Scientist: The target is a DUF6916 domain-containing protein, possibly just one domain of it: MSDRLSISDFMGHVDPLFRVIRETGETVELRLIEAKPLRLHNAPPAAGEREPFSLIFRGPFQVGLPQQIHSLKHEAFGELTLFLVPLGAEGDPEGTHYQAVFN

The starting design is an 81-residue minibinder: SYNANLKAINLTDELMDYLMKLVSESIDEEPPVVVERKNILSVVLDGEGYVLVVRRDDDGEEDLYFFKVEEDPELSRLVYQ

This is the structural model for those sequences.
């Protein structure tokens, strides 16, 4: 399902609220704060068939998500499986950031 | 369903320094761009043997670099040590 998503699916009037479902059953709310196109360098021949982009999520400081595949749920997109990379606060006093890359 | 084959990588200082060099060499600009640690957002290993590096430049633009581990002995040493 996520293989068919484009950056435009995340832009505009999309609800920014996503929920990570942890293996413990705990849910962690993430808010989508940025969707940006990525420029490819040294990409293998098959890469770039879809416009690559990244999503930046803000999550709570109290819960640090590890760098791994996570299961997320969203009202419009349903279930998403995303590899999240913690970026730290990035100067944001409201939460810690995570990046997901679509390429 | 997306990124199912990505793996976390042990990002030692030595590996990070080497990747900064590789990214700098990949940028075809004059004058040469200095790549700083703050410009490297994420580093992951994919299932096809590529290290994927996301760089954010001073203008906020993001680039994704692919480096084939098996084609670079130093990278291979640093990734798999």
């Amino acid at each position: 399902m996520s293989d068919r998503l484009s950056i435009s699916d995340f832009m505009g009037h999309v609800d920014p609220l996503f929920r990570v479902i942890r293996e413990t059953g705990e849910t962690v709310e993430l808010r989508l704060i940025e969707a940006k196109p990525l420029r490819l360098h040294n990409a293998p021949p098959a890469a770039g068939e879809r416009e690559p982009f990244s999503l930046i999520f803000r999550g709570p400081f109290q819960v640090g998500l590890p760098q791994q595949i996570h299961s997320l749920k969203h009202e419009a997109f349903g279930e998403l499986t995303l590899f999240l990379v913690p970026l730290g606060a990035e100067g944001d006093p409201e939460g810690t950031h995570y990046q997901a890359v679509f390429n | 369903s997306y990124n199912a084959n990505l793996k976390a990588i042990n990002l030692t200082d030595e590996l990070m320094d080497y990747l900064m060099k590789l990214v700098s060499e990949s940028i075809d600009e004059e004058p040469p761009v200095v790549v700083e640690r703050k410009n490297i957002l994420s580093v992951v290993l994919d299932g096809e043997g590529y290290v994927l590096v996301v760089r954010r430049d001073d203008d906020g633009e993001e680039d994704l670099y692919f480096f084939k581990v098996e084609e670079d002995p130093e990278l291979s040493r640093l990734v798999y040590q």

Where do they meet?

Colleague: The binder's third strand pairs with the target's backbone at Arg39 and His41, beside Leu38 and Leu40. Its first strand and N-terminal loop cover target Phe83, Val85 and Gln99. Nothing here is measured: every structure and effect on binding is computed. Each design is compared with the best so far, the template.

Scientist: Binder Arg56 forms a salt bridge with target Glu90, and Leu64 rests against target Leu38, Leu40 and Asn103. What happens to binding with R56E and L64F?

Colleague: It likely drops sharply, and no reliable complex emerges. Glutamate could repel Glu90 and phenylalanine could crowd the leucines, but their effects can't be separated.

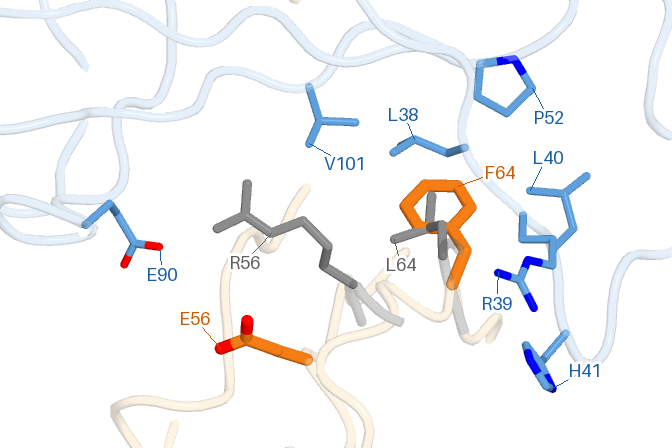
L64F and R56E with target Leu38, Leu40 and Glu90; close-ups show old side chains gray, new ones orange and target residues blue. Throughout, dashed lines are the polar contacts of just the one model drawn; the text follows the consensus of the predictions, so the two can differ.

Scientist: Binder Val44 touches target Phe83, and Gly60 hydrogen-bonds through its backbone to target Lys36. Do V44L and G60S make a better binder?

Colleague: No, a far poorer one is predicted, with no dependable pose. Leucine may be too long there, or serine may restrict the backbone.

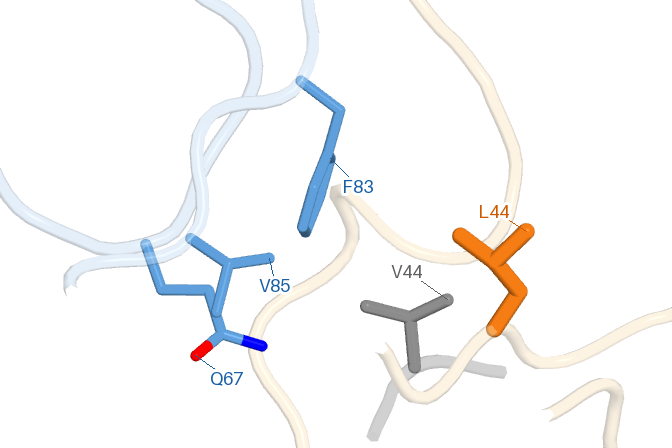
V44L laid onto the earlier design's pose, with target Gln67, Phe83 and Val85.

Scientist: Could I9F and G60H boost binding? Binder Ile9 has no lasting target contact, and Gly60 has that bond to Lys36.

Colleague: No, binding likely stays level, so the template stands. Phe9 makes no lasting contact either, and His60 keeps the backbone bond. Glycine seems dispensable, which casts more suspicion on V44L in the previous design.

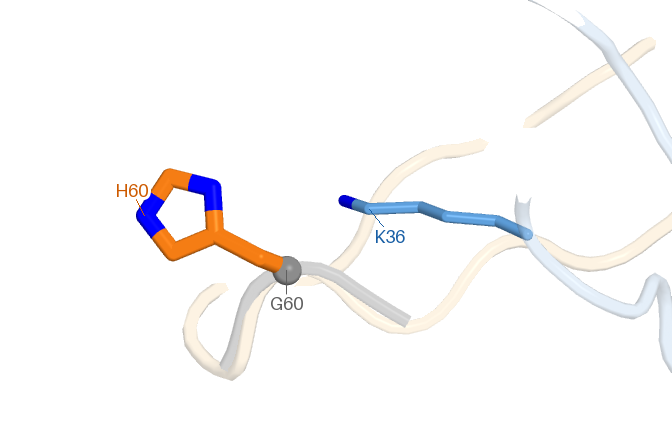
G60H with target Lys36.

Scientist: Binder Leu52 grazes target Asn103, while Leu64 touches it and the target's two leucines. What do L52F and L64V do to affinity?

Colleague: They greatly reduce predicted affinity. Val64 keeps the strand pairing and the leucine contacts, but neither new residue holds Asn103, and binder Val54 leaves target Gln99. Valine may be too short, or Phe52 may disturb the sheet.

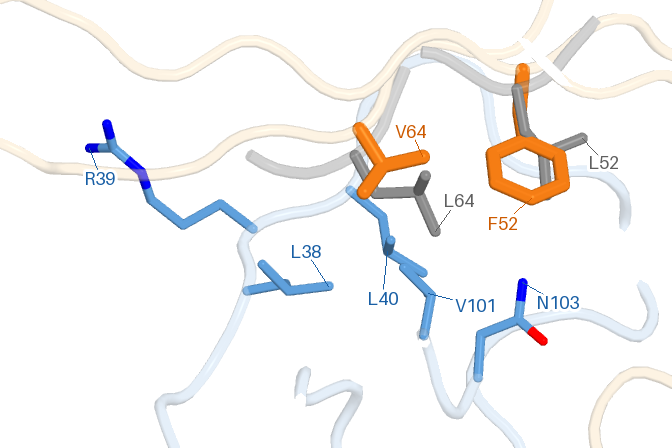
L64V and L52F with target Leu38, Leu40, Val101 and Asn103.

Scientist: Binder Leu6 lies on target Phe83, and Leu64 on target Leu38 and Leu40. Is complex formation favored by L6I with L64F?

Colleague: It's strongly disfavored in the prediction, which settles on no pose. Both designs containing L64F end this way, suggesting a ring doesn't fit, though L6I may contribute.

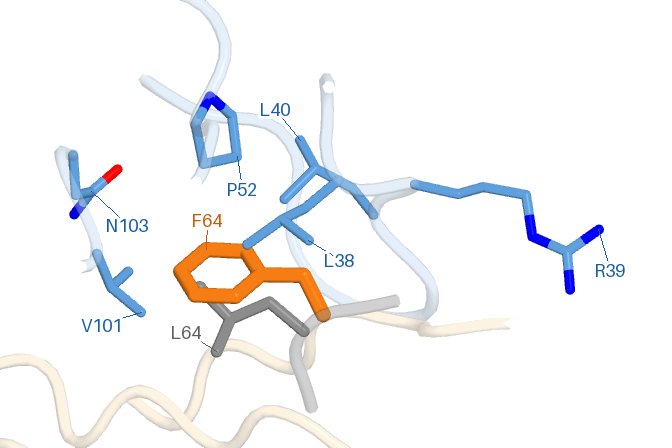
L64F with target Leu38, Leu40, Val101 and Asn103.

Scientist: Binder Arg55 makes no lasting target contact. Glu62 touches target Lys36, hydrogen-bonds to Ser54 and Gln99, and sits near Glu34. What happens with R55Y and E62L?

Colleague: Binding likely rises greatly, and this becomes the template. Leu62 keeps the backbone pairing with target Arg39 and nestles against Lys36 and Leu38, while binder Ala8 gains target Gln67. Replacing a partly buried charge near another acid with a hydrocarbon plausibly outweighs the lost hydrogen bonds. Tyr55 stays off the target, but could help indirectly.

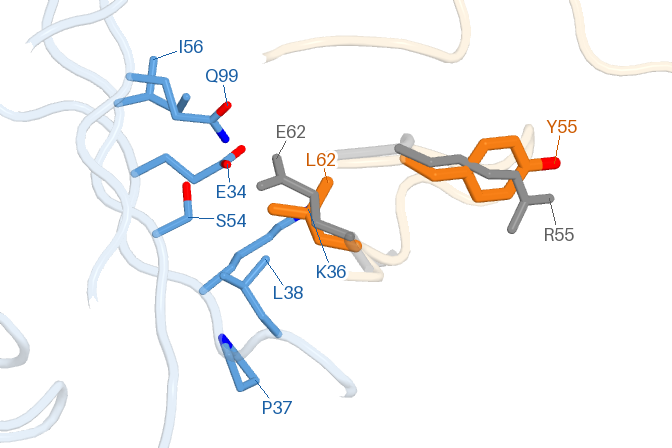
E62L and R55Y with target Glu34, Lys36, Leu38, Ser54 and Gln99.

Scientist: Binder Asn3 touches target Leu82 and Phe83 and hydrogen-bonds to the backbone of Phe83 and Val101. Arg56 pairs with target Glu90. Do N3S and R56K improve on the template?

Colleague: No, the predicted binding is poorer. Ser3 touches only target Thr81, and Lys56 loses the salt bridge despite keeping the charge. Both may lack the reach and hydrogen-bond geometry of the originals.

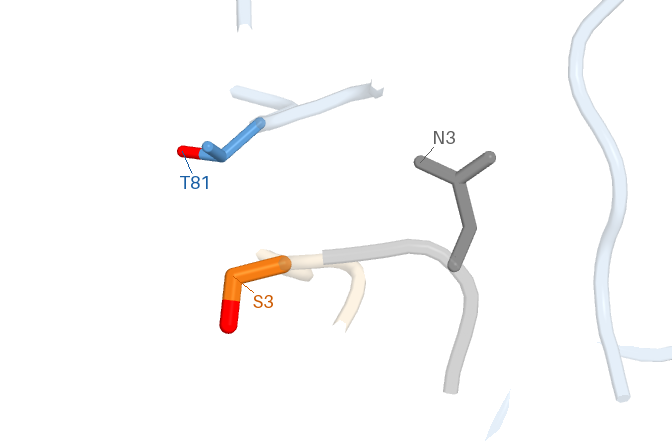
N3S with target Thr81, the old binder laid onto the new pose.

Scientist: Binder Glu30 has no persistent target contact. Asp63 lies against target Arg39 and His41, hydrogen-bonding to the latter. Could E30L and D63H boost binding?

Colleague: No, it likely stays level, and neither edit is kept. Leu30 remains uninvolved, and His63 reproduces those contacts, so an acid seems unnecessary at 63.

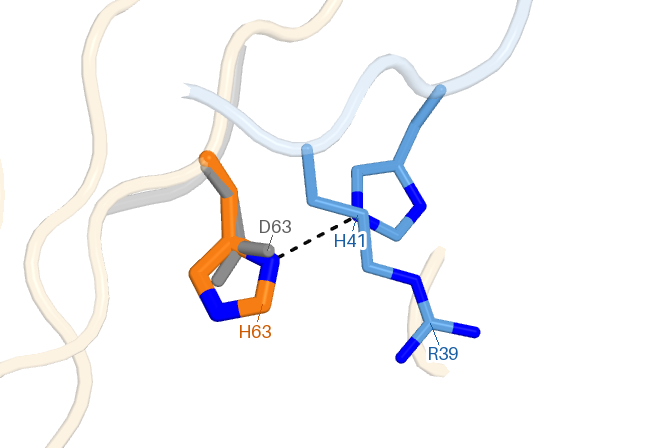
D63H with target Arg39 and His41.

Scientist: In the binder's N-terminal loop, Tyr2 touches target Asn103, and Asn5 has no regular partner. What do Y2F and N5G do to affinity?

Colleague: They raise predicted affinity, and both join the template. Phe2 now meets target Asp3, and binder Leu6 gains target Val101. Gly5 has no regular partner either, but its flexibility, or losing the tyrosine hydroxyl, may let the loop settle closer.

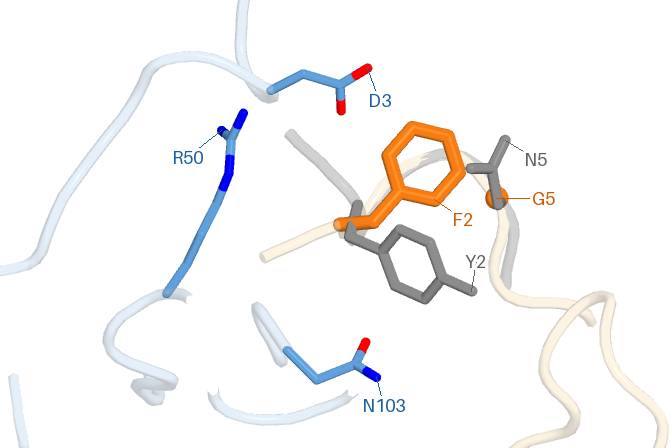
Y2F and N5G with target Asp3, Arg50 and Asn103.

Scientist: Binder Leu64 now sits among target Leu38, Leu40 and Val101, and Phe67 brushes target Asn42. Do L64F and F67M favor complex formation?

Colleague: They're predicted to disfavor it strongly, leaving no trustworthy pose. L64F never appears alone, but the same result with three different partners points to crowding at 64.

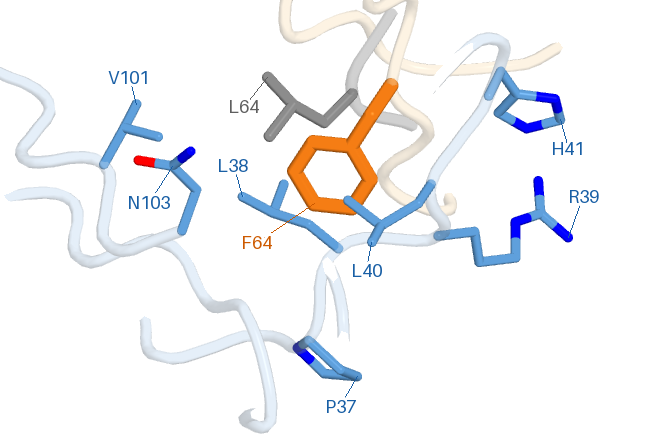
L64F laid onto the earlier design's pose, with target Leu38, Leu40 and Val101.

Scientist: Binder Asp57 and Asp63 both form salt bridges with target Arg39 in this template, and Asp63 also bonds to His41. What happens with D57R and D63N?

Colleague: Binding likely stays put, as does the template. Arg57 makes no lasting contact, and Asn63 keeps the His41 hydrogen bond. The salt bridges apparently add little, perhaps because water competes for these charges.

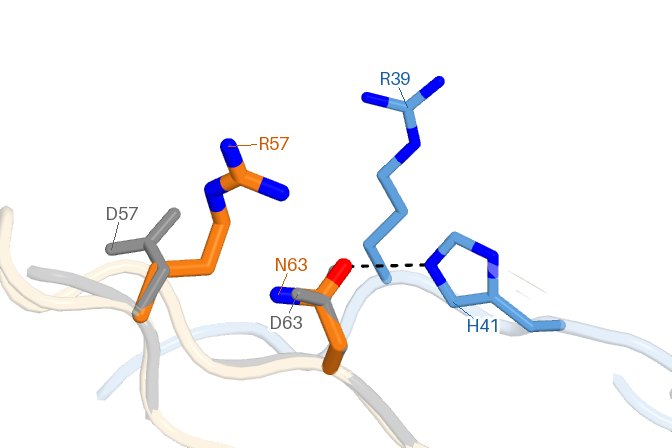
D63N and D57R with target Arg39 and His41.

Scientist: Binder Ala8 touches target Gln67, and Leu41 lies against target Leu87 and Gln99. Is the A8V and L41I design a better binder?

Colleague: No, it's predicted to be far poorer. Val8 only skims target Phe83, Ile41 only skims Val85, Leu87 and Gln99, and binder Asn3 loses Phe83 and Phe102. Both new side chains branch close to the backbone, which may prevent snug seating.

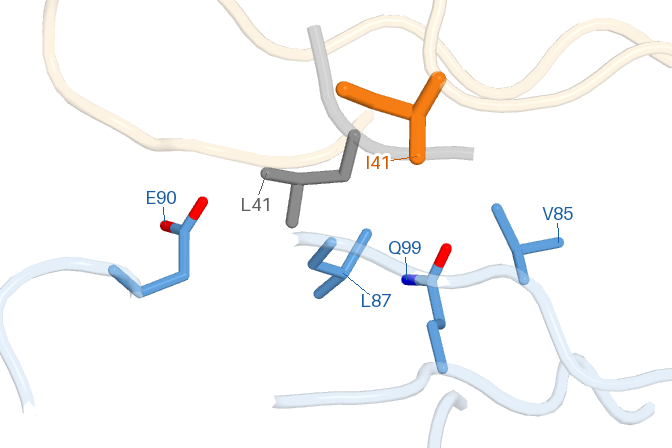
L41I with target Val85, Leu87 and Gln99.

Scientist: Binder Asn3 bonds to the target backbone at Phe83 and Val101, and Leu62 covers target Lys36 and Leu38. Could N3V and L62N boost binding?

Colleague: No, they likely reduce it greatly. Val3 has no polar side chain and just grazes target Thr81. Asn62 keeps Leu38 but loses Lys36, and binder Leu6 and Leu64 both leave target Val101. Each edit seems to put the opposite polarity where the template had a good match.

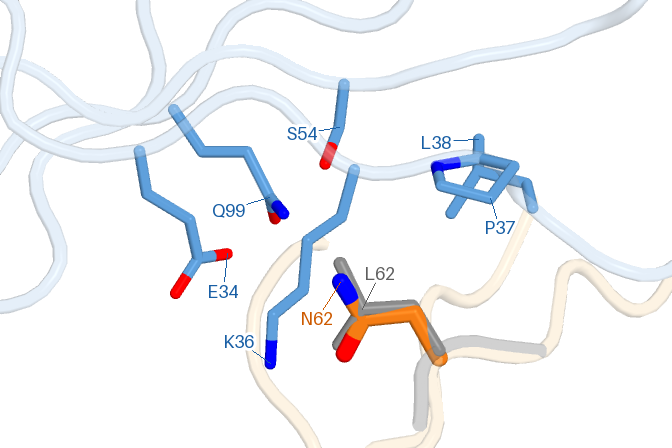
L62N with target Lys36, Leu38, Ser54 and Gln99.

Scientist: Binder Ala8 rests on target Gln67, and Val44 on target Phe83. What do A8V and V44M do to affinity?

Colleague: Predicted affinity falls steeply. Met44 reaches target Phe83, Val85 and Val101, but Val8 makes only glancing contacts. Binder Leu6 loses Val101, and Ser42 loses its backbone bond to target Gln99. As with V44L, extra bulk may wedge the surfaces apart.

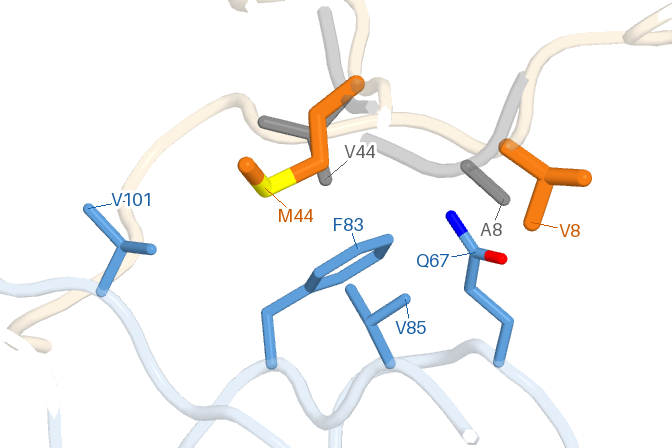
V44M and A8V with target Gln67, Phe83, Val85 and Val101.

Scientist: Binder Asp57 pairs with target Arg39, which Glu61 just brushes. Is complex formation favored by D57Y and E61K?

Colleague: It's predicted to be strongly disfavored. Tyr57 hydrogen-bonds to Arg39, Lys61 has no lasting contact, and binder Asn3, Leu6 and Leu41 each lose a partner. The earlier D57R design tolerates losing the salt bridge, so these local changes don't readily explain the drop.

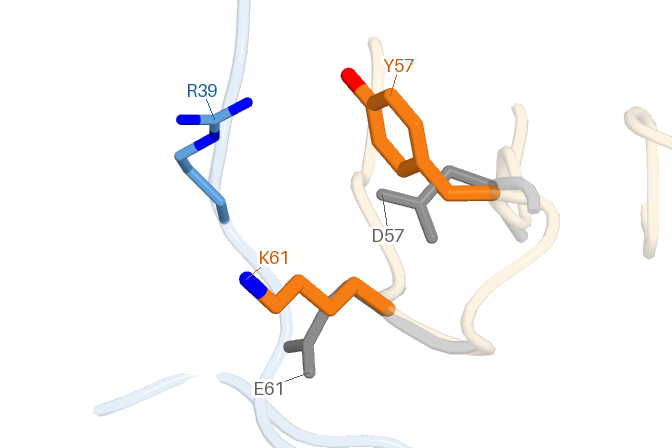
D57Y and E61K with target Arg39.

Scientist: Binder Asn3 has its bonds to the target backbone, and Phe66 nestles among target Leu40, Asn42, Ala43, Pro44 and Ala47. What happens with N3I and F66T?

Colleague: Binding likely plunges. Ile3 touches only target Thr81, while Thr66 trades the ring's packing for a backbone bond to Asn42. Binder Ser42 and Val43 also lose backbone bonds. Probably two anchors loosen at once.

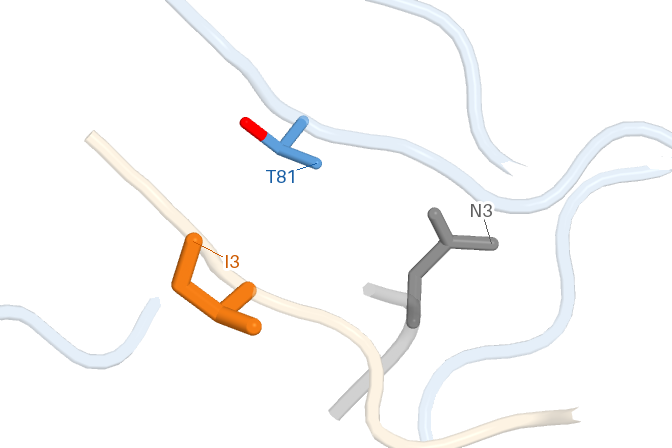
N3I with target Thr81, the old binder laid onto the new pose.

Scientist: Binder Ser42 touches target Val85 and hydrogen-bonds to Gln99, while Asn3 bonds to target Phe83 and Val101. Do N3E and S42V give a better binder?

Colleague: No, a far poorer one is expected, without a credible pose. Glutamate can't donate hydrogen bonds as asparagine's amide does, and valine lacks serine's hydroxyl. Either could be responsible.

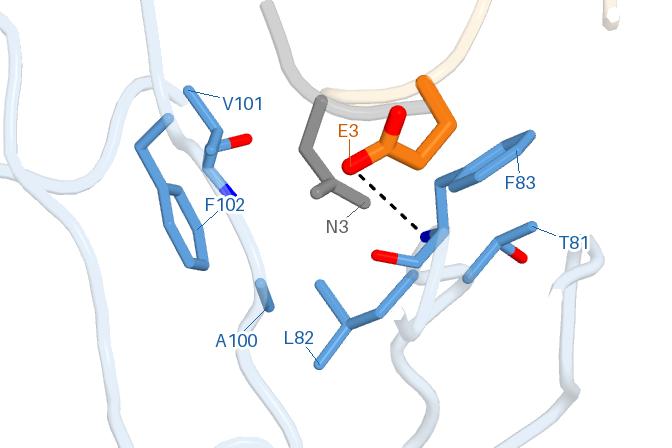
N3E with target Leu82, Phe83, Val101 and Phe102.

Scientist: Binder Leu41 meets target Leu87 and Gln99, and Leu62 meets target Lys36 and Leu38. Could L41F and L62N boost binding?

Colleague: No, they likely cut it sharply. Phe41 adds target Ile56, but Asn62 again loses Lys36, binder Ser42 loses its backbone bond, and Arg56 switches from target Glu90 to Glu34. Like the original glutamate, asparagine may be too polar at 62, and the ring may also shift the sheet.

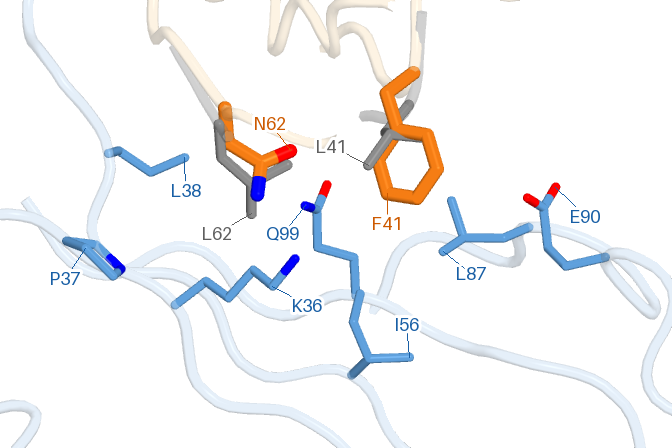
L62N and L41F with target Lys36, Leu38, Ile56, Leu87 and Gln99.

Scientist: Binder Leu6 touches target Phe83 and Val101, and Phe66 lies between target Leu40 and Pro44. What do L6I and F66H do to affinity?

Colleague: They greatly reduce predicted affinity. Ile6 loses Val101. His66 touches Pro44 and hydrogen-bonds to target Asn103, but gives up the other packing and the backbone pairing with His41. Like threonine, it may be too small and polar for this hollow.

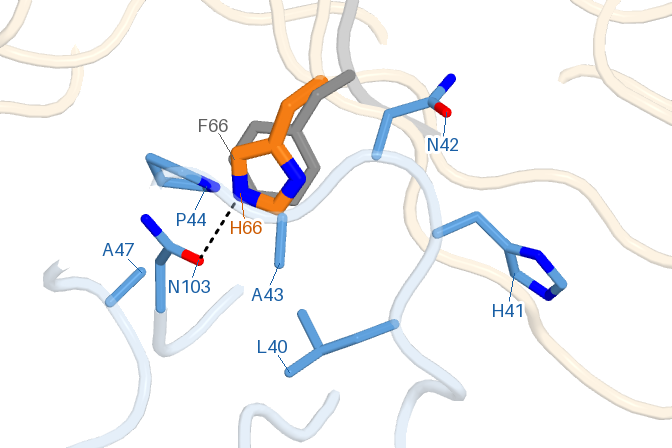
F66H with target Leu40, His41, Pro44 and Asn103.

Scientist: Which design comes out best overall?

Colleague: The one carrying R55Y, E62L, Y2F and N5G. It has a confidently modelled interface and far better predicted binding than the start: SFNAGLKAINLTDELMDYLMKLVSESIDEEPPVVVERKNILSVVLDGEGYVLVVYRDDDGELDLYFFKVEEDPELSRLVYQ

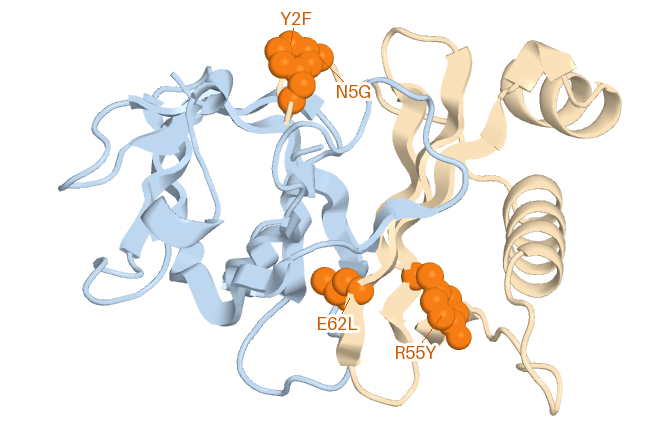
The whole final complex, target pale blue and binder pale orange, with side chains that differ from the start as orange spheres.

Scientist: So what does this target want from a binder?

Colleague: The edits all come in pairs, so individual preferences are inferences. The predictions favor a strand paired with target Arg39 and His41, with hydrophobic side chains along one face: leucine at binder 62 against target Lys36 and Leu38, leucine at 64 among Leu38, Leu40 and Val101, and phenylalanine at 66 beside Pro44.

Around target Phe83 and Gln99, they favor the binder's Asn3 and Ser42 for hydrogen bonds, Leu6 and Leu41 for packing, and compact Ala8 and Val44. The Phe2 and Gly5 pair appears helpful, and Arg56 seems worth keeping opposite target Glu90. Binder positions 60 and 63 are more forgiving.

They argue against polar residues at binder 62 or 66, a ring at 64, extra bulk at 8 or 44, and replacing Asn3. Even leucine to isoleucine looks risky at 6 and 41, and a side chain that reaches more of the target can still cost contacts elsewhere.